Editing a minibinder against a MOSC domain-containing protein

This site on a MOSC domain-containing protein from Planctomycetota poses a mixed chemical problem. Its loops carry a lysine and three consecutive arginines, while the rest of the surface intersperses nonpolar side chains with glutamines, histidines and a glutamate. Any polar group that a binder covers loses water and needs a new partner.

Target sequence: MQVIDLAVRPSKGATPERVLELSCDPEAGVIGDHGSSRRRQITLLSTEQWQCACEQVGHEVAWTTRRANLLVSGGTFGPEHDGRKLRIGTVEILIHGELVPCQQMEDQQPGLLQSLQPDWRGGLHGEIITAGTIRPGDDLEAID

Starting 78-residue minibinder: DEEDAGLSPEERERRRLERLREMYSRQLEYMLRFVEFLREDIAEEPGNEEIREMYREYLVDIRQVKEKMAEVARLLAQ

Structure prediction before any mutation:
């Protein structure tokens, strides 16, 4: 899998902003991102799963509508990732589970909440274990 | 996708409501689990106002989802 795009929310309630790099820190989470908590410091979305959700709705929806930090291509996320570590360069992320979608997705696009239900399409959330910087083109791999 | 062949309007509506119930149930389970994580964070860092605000917001969202689930349950009972 490969990182293809990056975003942060600069303040509470703000529209996500695409960025050229993510600075990741175990204490601070994703630098410049708001709404961090220990077990949800960073969030990941698969391009393939997002595209499936959009096709079901019948509209192309910008991936930043999901409000994730990392857009990844070349694979899908599922229950096999729960409790595993992922590595991107020097950054290690402990996955704490599926990022289950909520009503906000339906408010942004009718039908999106339903289309995100199957197959962990909502993405993953995790905890930053090892600091580093993530850039588009970086490889993502499961370690352990 | 809506495989409607052979389903009456009442059967289609019931399937829709059952899917909504499942969807809200998944949201509720996630939020209840995440609130437990937030309680742990508050216990370790009681003065963290950002985490405390997130916790309060989750309690509001949980109440709203429970209200939606109750409405779906009422409609399914008709």
């Amino acid at each position: 899998m490969q990182v293809i795009d990056l975003a942060v929310r600069p303040s509470k309630g703000a529209t996500p902003e695409r960025v050229l790099e993510l600075s990741c820190d175990p204490e601070a989470g994703v630098i410049g991102d708001h709404g961090s908590s220990r077990r949800r410091q960073i969030t990941l979305l698969s391009t393939e799963q997002w595209q499936c959700a959009c096709e079901q709705v019948g509209h192309e929806v910008a991936w930043t509508t999901r409000r994730a930090n990392l857009l990844v291509s070349g694979g899908t996320f599922g229950p096999e990732h729960d409790g595993r570590k992922l590595r991107i360069g020097t950054v290690e992320i402990l996955i704490h589970g599926e990022l289950v979608p909520c009503q906000q997705m339906e408010d942004q696009q009718p039908g999106l909440l339903q289309s995100l239900q199957p197959d962990w399409r909502g993405g993953l959330h995790g905890e930053i274990i090892t600091a580093g910087t993530i850039r588009p083109g970086d490889d993502l791999e499961a370690i352990d | 996708d809506e495989e409607d062949a052979g389903l009456s309007p009442e059967e289609r509506e019931r399937r829709r409501l059952e899917r909504l119930r499942e969807m809200y149930s998944r949201q509720l389970e996630y939020m209840l689990r995440f609130v437990e994580f937030l309680r742990e964070d508050i216990a370790e860092e009681p003065g963290n106002e950002e985490i405390r605000e997130m916790y309060r917001e989750y309690l509001v969202d949980i109440r709203q989802v429970k209200e939606k689930m109750a409405e779906v349950a009422r409609l399914l009972a008709q």

All structures here are models, and the effects on binding are estimates that no experiment has tested. The binder meets the target with two helices. Each candidate is made from, and compared with, the current lead, meaning the best design so far. Residues belong to the binder unless identified as the target's.

Candidate 1. The edit is Arg26 to Lys in helix 1, where the arginine forms a salt bridge with target Glu98 and a hydrogen bond with target Gln117. Computed binding goes down sharply. The lysine finds no lasting partner, and Tyr30 loses its hydrogen bond to target Arg40. In this setting, the shorter side chain may struggle to reach arginine's partners.

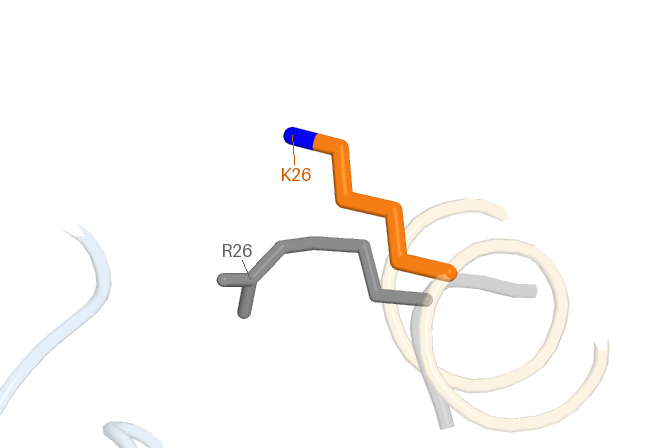
Arg26 to Lys, with the old binder laid onto the new pose, the old side chain gray and the new one orange; target residues, blue in close-ups, are too distant to appear here. These views use one predicted model apiece and draw its polar contacts as dashes; the text follows the consensus of the predictions, so the two can differ.

Candidate 2. Phe34 to Trp enlarges a helix 1 ring that rests against target Arg40. The candidate is far inferior by the score. Tryptophan touches target Arg39, Arg40 and His125, but contacts elsewhere disappear, including the salt bridge from Asp41 to target Arg38. The extra bulk probably disturbs the surrounding fit.

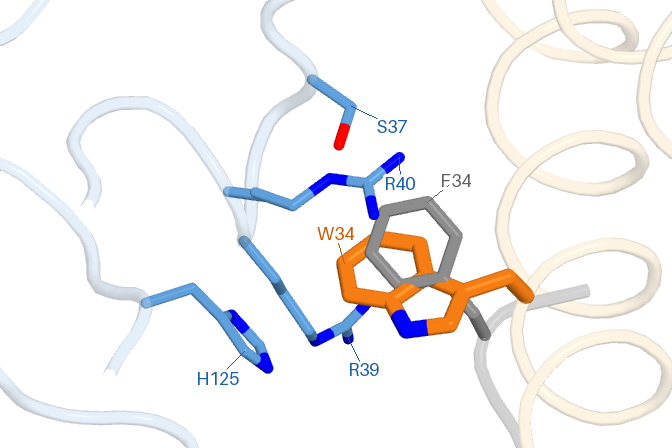
Phe34 to Trp, with target Ser37, Arg39, Arg40 and His125.

Candidate 3. Gln27 to Met replaces a helix 1 amide lying against target Cys102. Computed binding goes up, and this becomes the current lead. Methionine keeps that contact and adds target Leu113, while Met23 gains target Gln114. A flexible nonpolar chain likely suits this hydrophobic patch better than an amide.

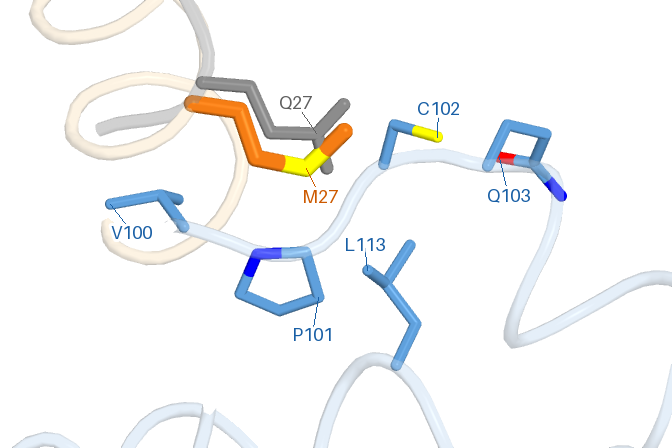
Gln27 to Met, with target Val100, Cys102 and Leu113 among its neighbors.

Candidate 4. Phe37 to Thr removes a helix 1 ring that leans on target Arg39. The result is inferior by the score. Threonine still touches the arginine, but Ile51 loses contact with target Ser37. A small, branched side chain probably covers the arginine less well, and it is also less suited to a helix.

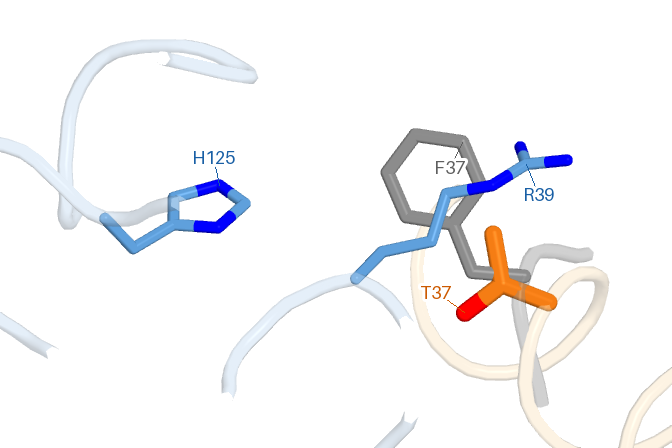
Phe37 to Thr, with target Arg39 and His125.

Candidate 5. Glu40 to Tyr changes a helix 1 acid that pairs with target Arg39. Computed binding goes down. Tyrosine makes no persistent contact, and both Asp41 and Glu44 lose their salt bridges to target Arg38. This wider disruption may matter more than the loss of Glu40's own pairing.

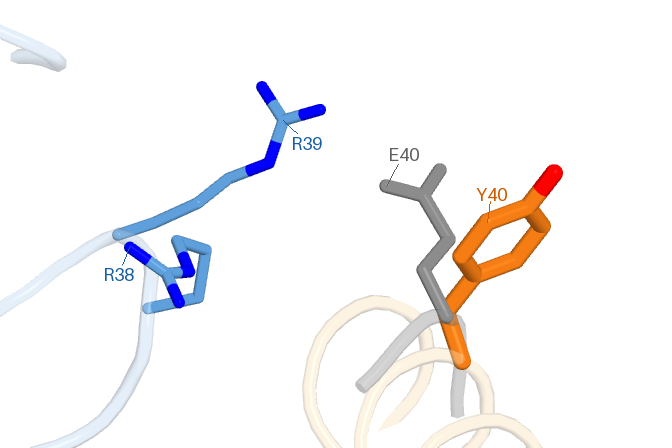
Glu40 to Tyr, with target Arg38 and Arg39.

Candidate 6. Ile51 to Ala trims a helix 2 side chain that sits against target Ser37. By the score, it is inferior to the current lead. Alanine has no stable contact with the target and nothing is gained elsewhere, which suggests that this small piece of packing is useful.

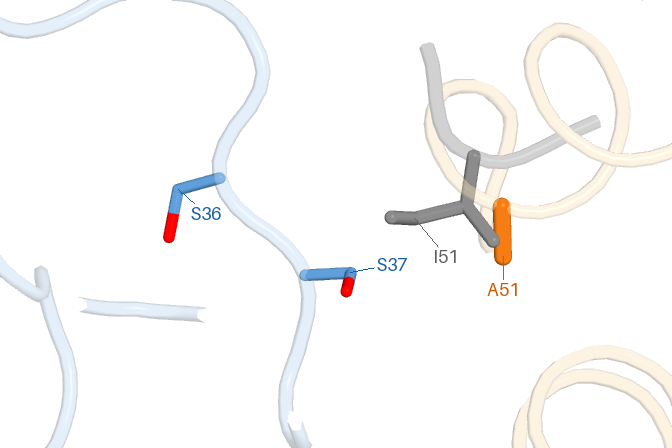
Ile51 to Ala, with target Ser36 and Ser37.

Candidate 7. Arg26 to Lys returns, now beside Met27. The arginine pairs with target Glu98 and hydrogen-bonds to both the side chain and backbone of target Gln117. Computed binding is about level, and Arg26 stays. This time lysine keeps the salt bridge and the backbone bond, and also touches target Val100. The contrast with candidate 1 suggests that Met27 steadies the region enough for either base to serve.

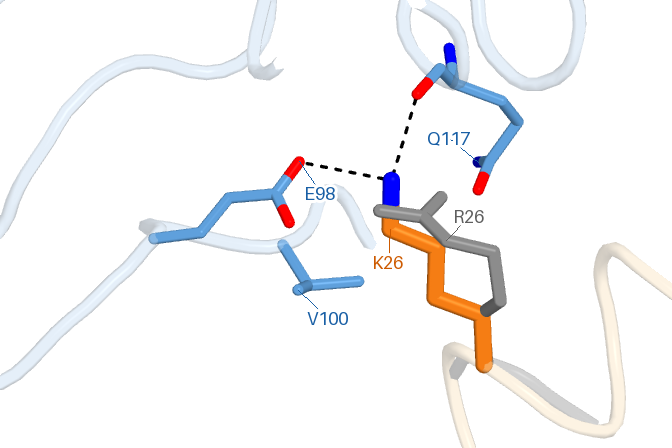
Arg26 to Lys, with target Glu98, Val100 and Gln117.

Candidate 8. Phe34 to Asn puts a small amide in place of the ring, which in the current lead contacts target Arg40 and His125. Computed binding goes down steeply. Asparagine holds neither contact, and Ile51 comes away from target Ser37. It is probably too short and polar to fill this space.

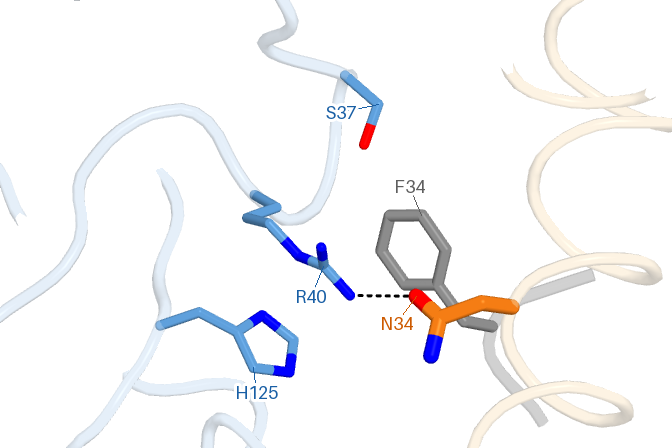
Phe34 to Asn, with target Ser37, Arg40 and His125.

Candidate 9. Three edits come together: Asp41 to Glu in helix 1, and Glu57 to Ile and Lys68 to Leu in helix 2. Asp41 holds target Arg38 by a salt bridge and a hydrogen bond to its backbone, Glu57 pairs with target Lys12, and Lys68 grazes target Gln103. The combination is far inferior by the score. The binder cannot be placed reliably on the target, so there are no new contacts to explain the result or single out an edit.

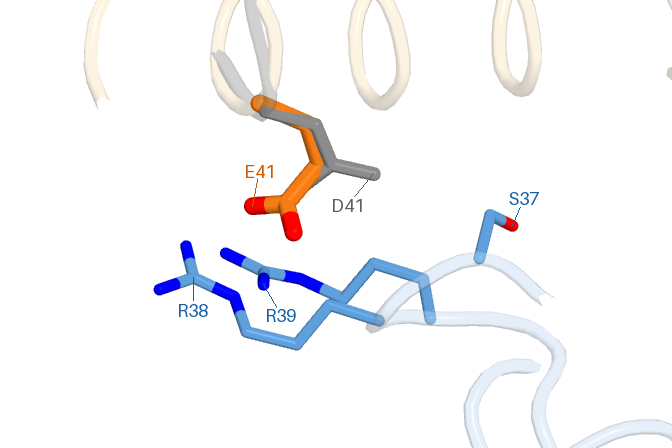
Asp41 to Glu, with the variant laid onto the earlier design's pose beside target Ser37, Arg38 and Arg39.

Candidate 10. Met27 to Tyr brings a ring to the position touching target Cys102 and Leu113. Computed binding goes down by a wide margin. Of those two contacts, tyrosine keeps only the cysteine. Its rigid, bulky ring likely cannot follow the surface as methionine does.

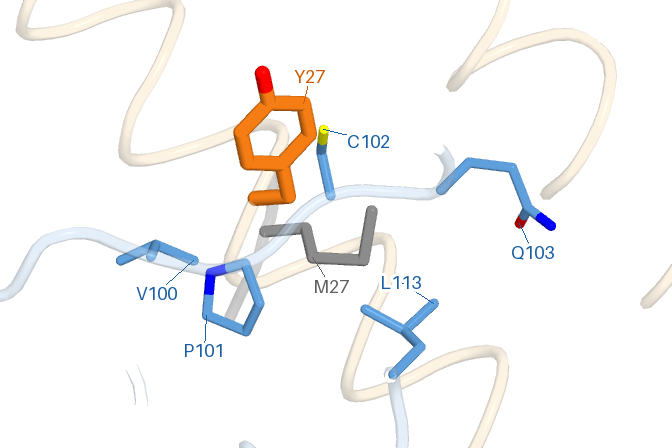
Met27 to Tyr, with target Val100, Cys102 and Leu113 among its neighbors.

Candidate 11. Leu20 to Asp alters a helix 1 residue that only brushes target Gln114. This candidate is superior by the score and becomes the current lead. Aspartate hydrogen-bonds to that glutamine, as does the backbone of Arg19. The gain plausibly comes from giving a polar target group polar partners in place of a marginal hydrophobic contact.

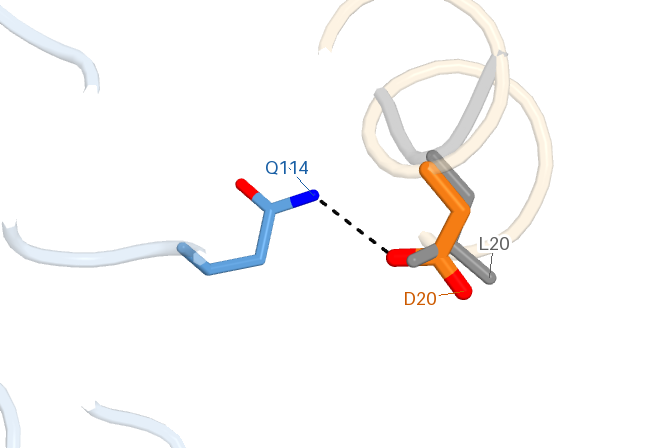
Leu20 to Asp, with target Gln114.

Candidate 12. Phe34 to Met exchanges the ring against target Arg40 for a flexible chain. Computed binding hardly changes, so Phe34 remains. Methionine contacts target Arg40 and His125, though Tyr30 loses its bond to that arginine and Ile51 leaves target Ser37. Taken with the Trp and Asn results, this suggests that moderate nonpolar bulk matters more here than aromaticity.

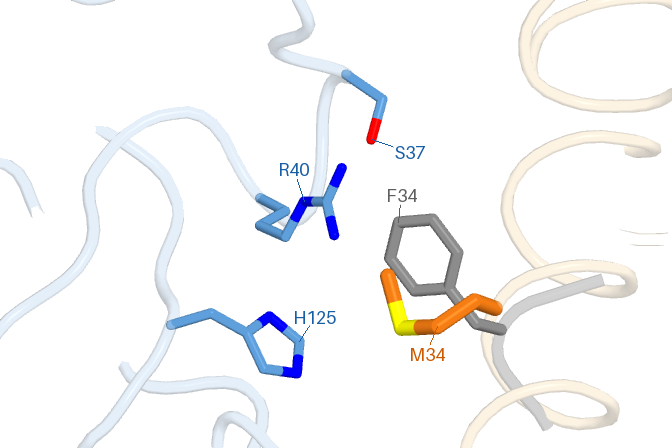
Phe34 to Met, with target Ser37, Arg40 and His125.

Candidate 13. The edits are Asp1 to His, Phe37 to Trp and Glu57 to Asp. Asp1, in the terminal loop, has no regular partner, while Phe37 lies on target Arg39 and Glu57 pairs with target Lys12. Computed binding goes up, and all three edits enter the current lead. Trp37 spans target Arg39 and His125, Asp57 keeps the salt bridge, and His1 skims target Gln56. Tyr30 also gains a hydrogen bond to target His125, and Glu53 packs against target Lys12. The broader ring is a plausible contributor, but its effect is not isolated.

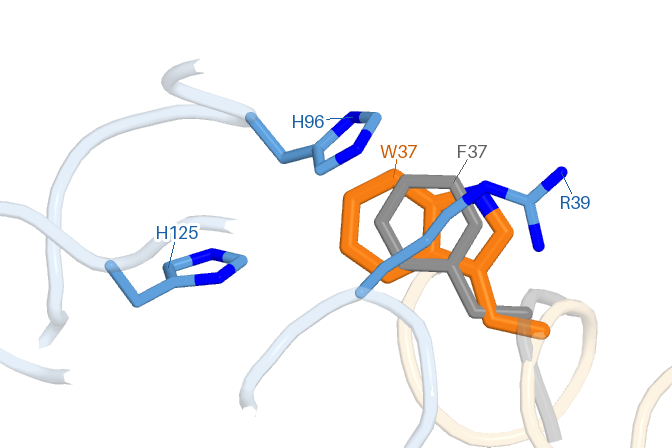
Phe37 to Trp, with target Arg39, His96 and His125.

Candidate 14. Glu40 to Leu replaces the acid paired with target Arg39. The candidate is about equal by the score, and Glu40 is kept. Leucine scarcely reaches the arginine, but Asp41 takes over the salt bridge, while Glu44 loses its own to target Arg38. This compensation, absent with tyrosine, may explain why leucine is tolerated.

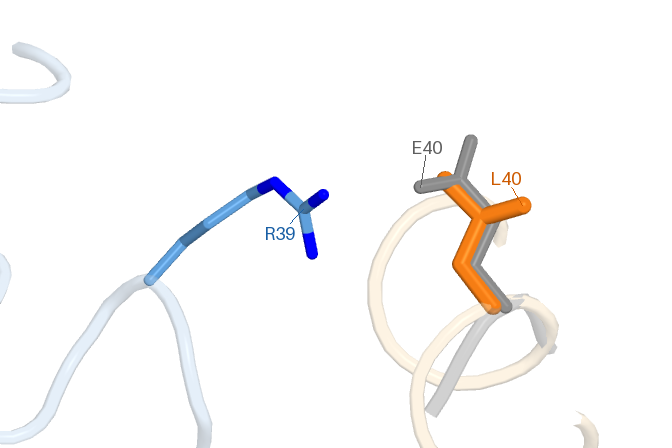
Glu40 to Leu, with target Arg39.

Candidate 15. His1 to Ser changes the terminal residue, which has only a glancing contact with target Gln56. Computed binding holds steady, and His1 stays. Serine makes no sustained contact, so the histidine side chain itself probably contributes little to the gain in candidate 13.

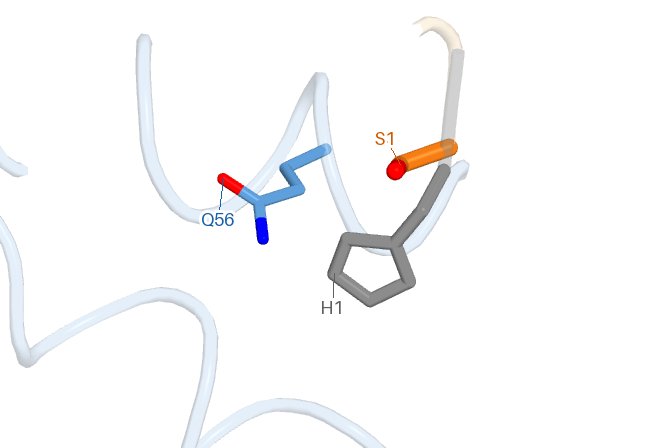
His1 to Ser, with target Gln56.

Candidate 16. Helix 1 receives Glu22 to Arg, Met23 to Glu and Trp37 to Ile. Glu22 has no settled contact, Met23 nestles against target Leu113, Gln114 and Gln117, and Trp37 covers target Arg39 and His125. By the score, the result is greatly inferior. The binder shifts, losing the hydrogen bonds from Arg19 and Asp20 to target Gln114. Arg22 remains unengaged, Glu23 lies near target Asp119, and Ile37 touches target Arg39 and His96. Repulsion between the acids and lost packing could both contribute, but the edits cannot be separated.

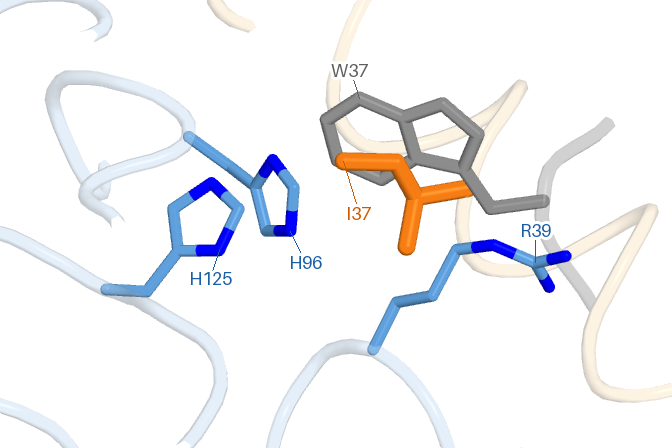
Trp37 to Ile, with target Arg39, His96 and His125.

Candidate 17. Asp41 to Glu is now made alone, where the aspartate hydrogen-bonds to the backbone of target Arg38. Computed binding goes down drastically, and the model yields no trustworthy arrangement of the complex. Since the charge is unchanged, the likely cause is that an extra methylene spoils the hydrogen-bond geometry. This edit might also be enough to account for candidate 9.

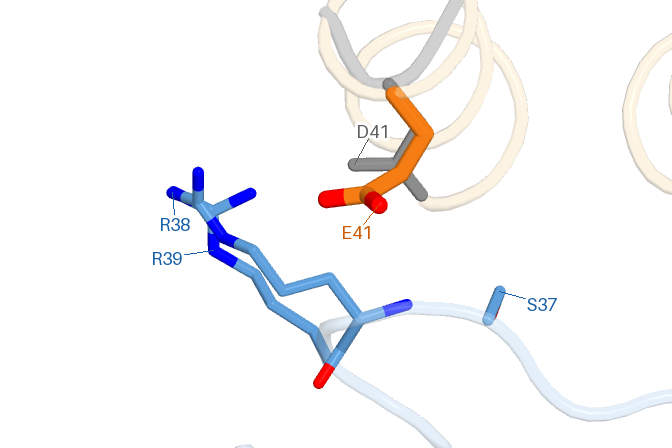
Asp41 to Glu, with the variant overlaid on the earlier design's pose near target Ser37, Arg38 and Arg39.

Candidate 18. Met23 to His and Phe34 to Glu are combined with Tyr58 to His in helix 2. Met23 contacts target Leu113, Gln114 and Gln117, while Phe34 rests on target Arg40 and Tyr58 hydrogen-bonds to it. The candidate is inferior by the score. His23 touches target Gln117 and Pro118, and Glu34 forms a salt bridge with target Arg40, which His58 only just reaches. Met27 also leaves target Cys102. The new charge pair apparently does not offset the losses, though each edit's share is unknown.

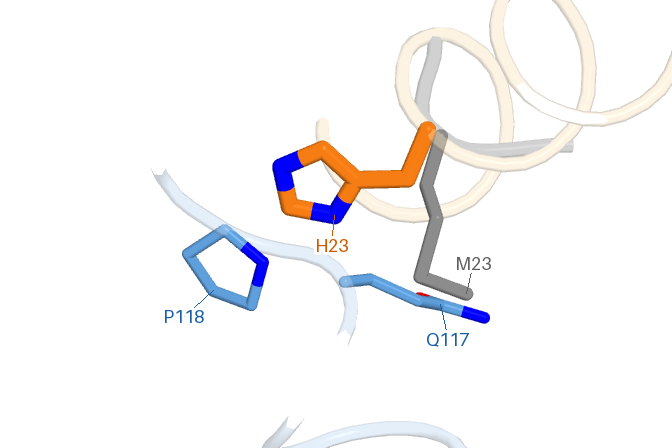
Met23 to His, with the old binder laid onto the new pose beside target Gln117 and Pro118.

The best design overall is candidate 13, which is far superior to the start by the score and has a confidently predicted interface. It carries Asp1 to His, Leu20 to Asp, Gln27 to Met, Phe37 to Trp and Glu57 to Asp.

Final sequence: HEEDAGLSPEERERRRLERDREMYSRMLEYMLRFVEWLREDIAEEPGNEEIREMYRDYLVDIRQVKEKMAEVARLLAQ

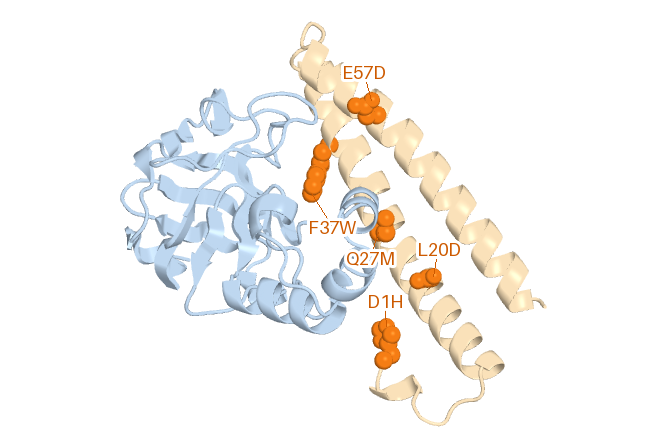
The whole final complex, with the target pale blue, the binder pale orange and side chains that differ from the start as orange spheres.

Early in helix 1, the predictions favor a hydrogen-bond acceptor, Asp20, facing target Gln114, and flexible nonpolar chains, Met23 and Met27, around target Leu113. Position 26 suits a base facing target Glu98, with arginine more dependable than lysine.

Along the target's arginine loop, they favor packing as well as complementary charge. That means Phe or Met at position 34 against target Arg40, an aromatic ring at 37 against target Arg39, and the short Asp41 at the backbone of target Arg38. Tyr30 and Tyr58 supply hydrogen bonds to target Arg40, while the salt bridges of Glu40 and Glu44 appear more negotiable. On helix 2, Ile51 provides bulk against target Ser37, and acids at 53 and 57 meet target Lys12.

The predictions argue against tyrosine at binder positions 27 or 40, tryptophan or asparagine at 34, small side chains at 37 or 51, and lengthening Asp41 by even one carbon.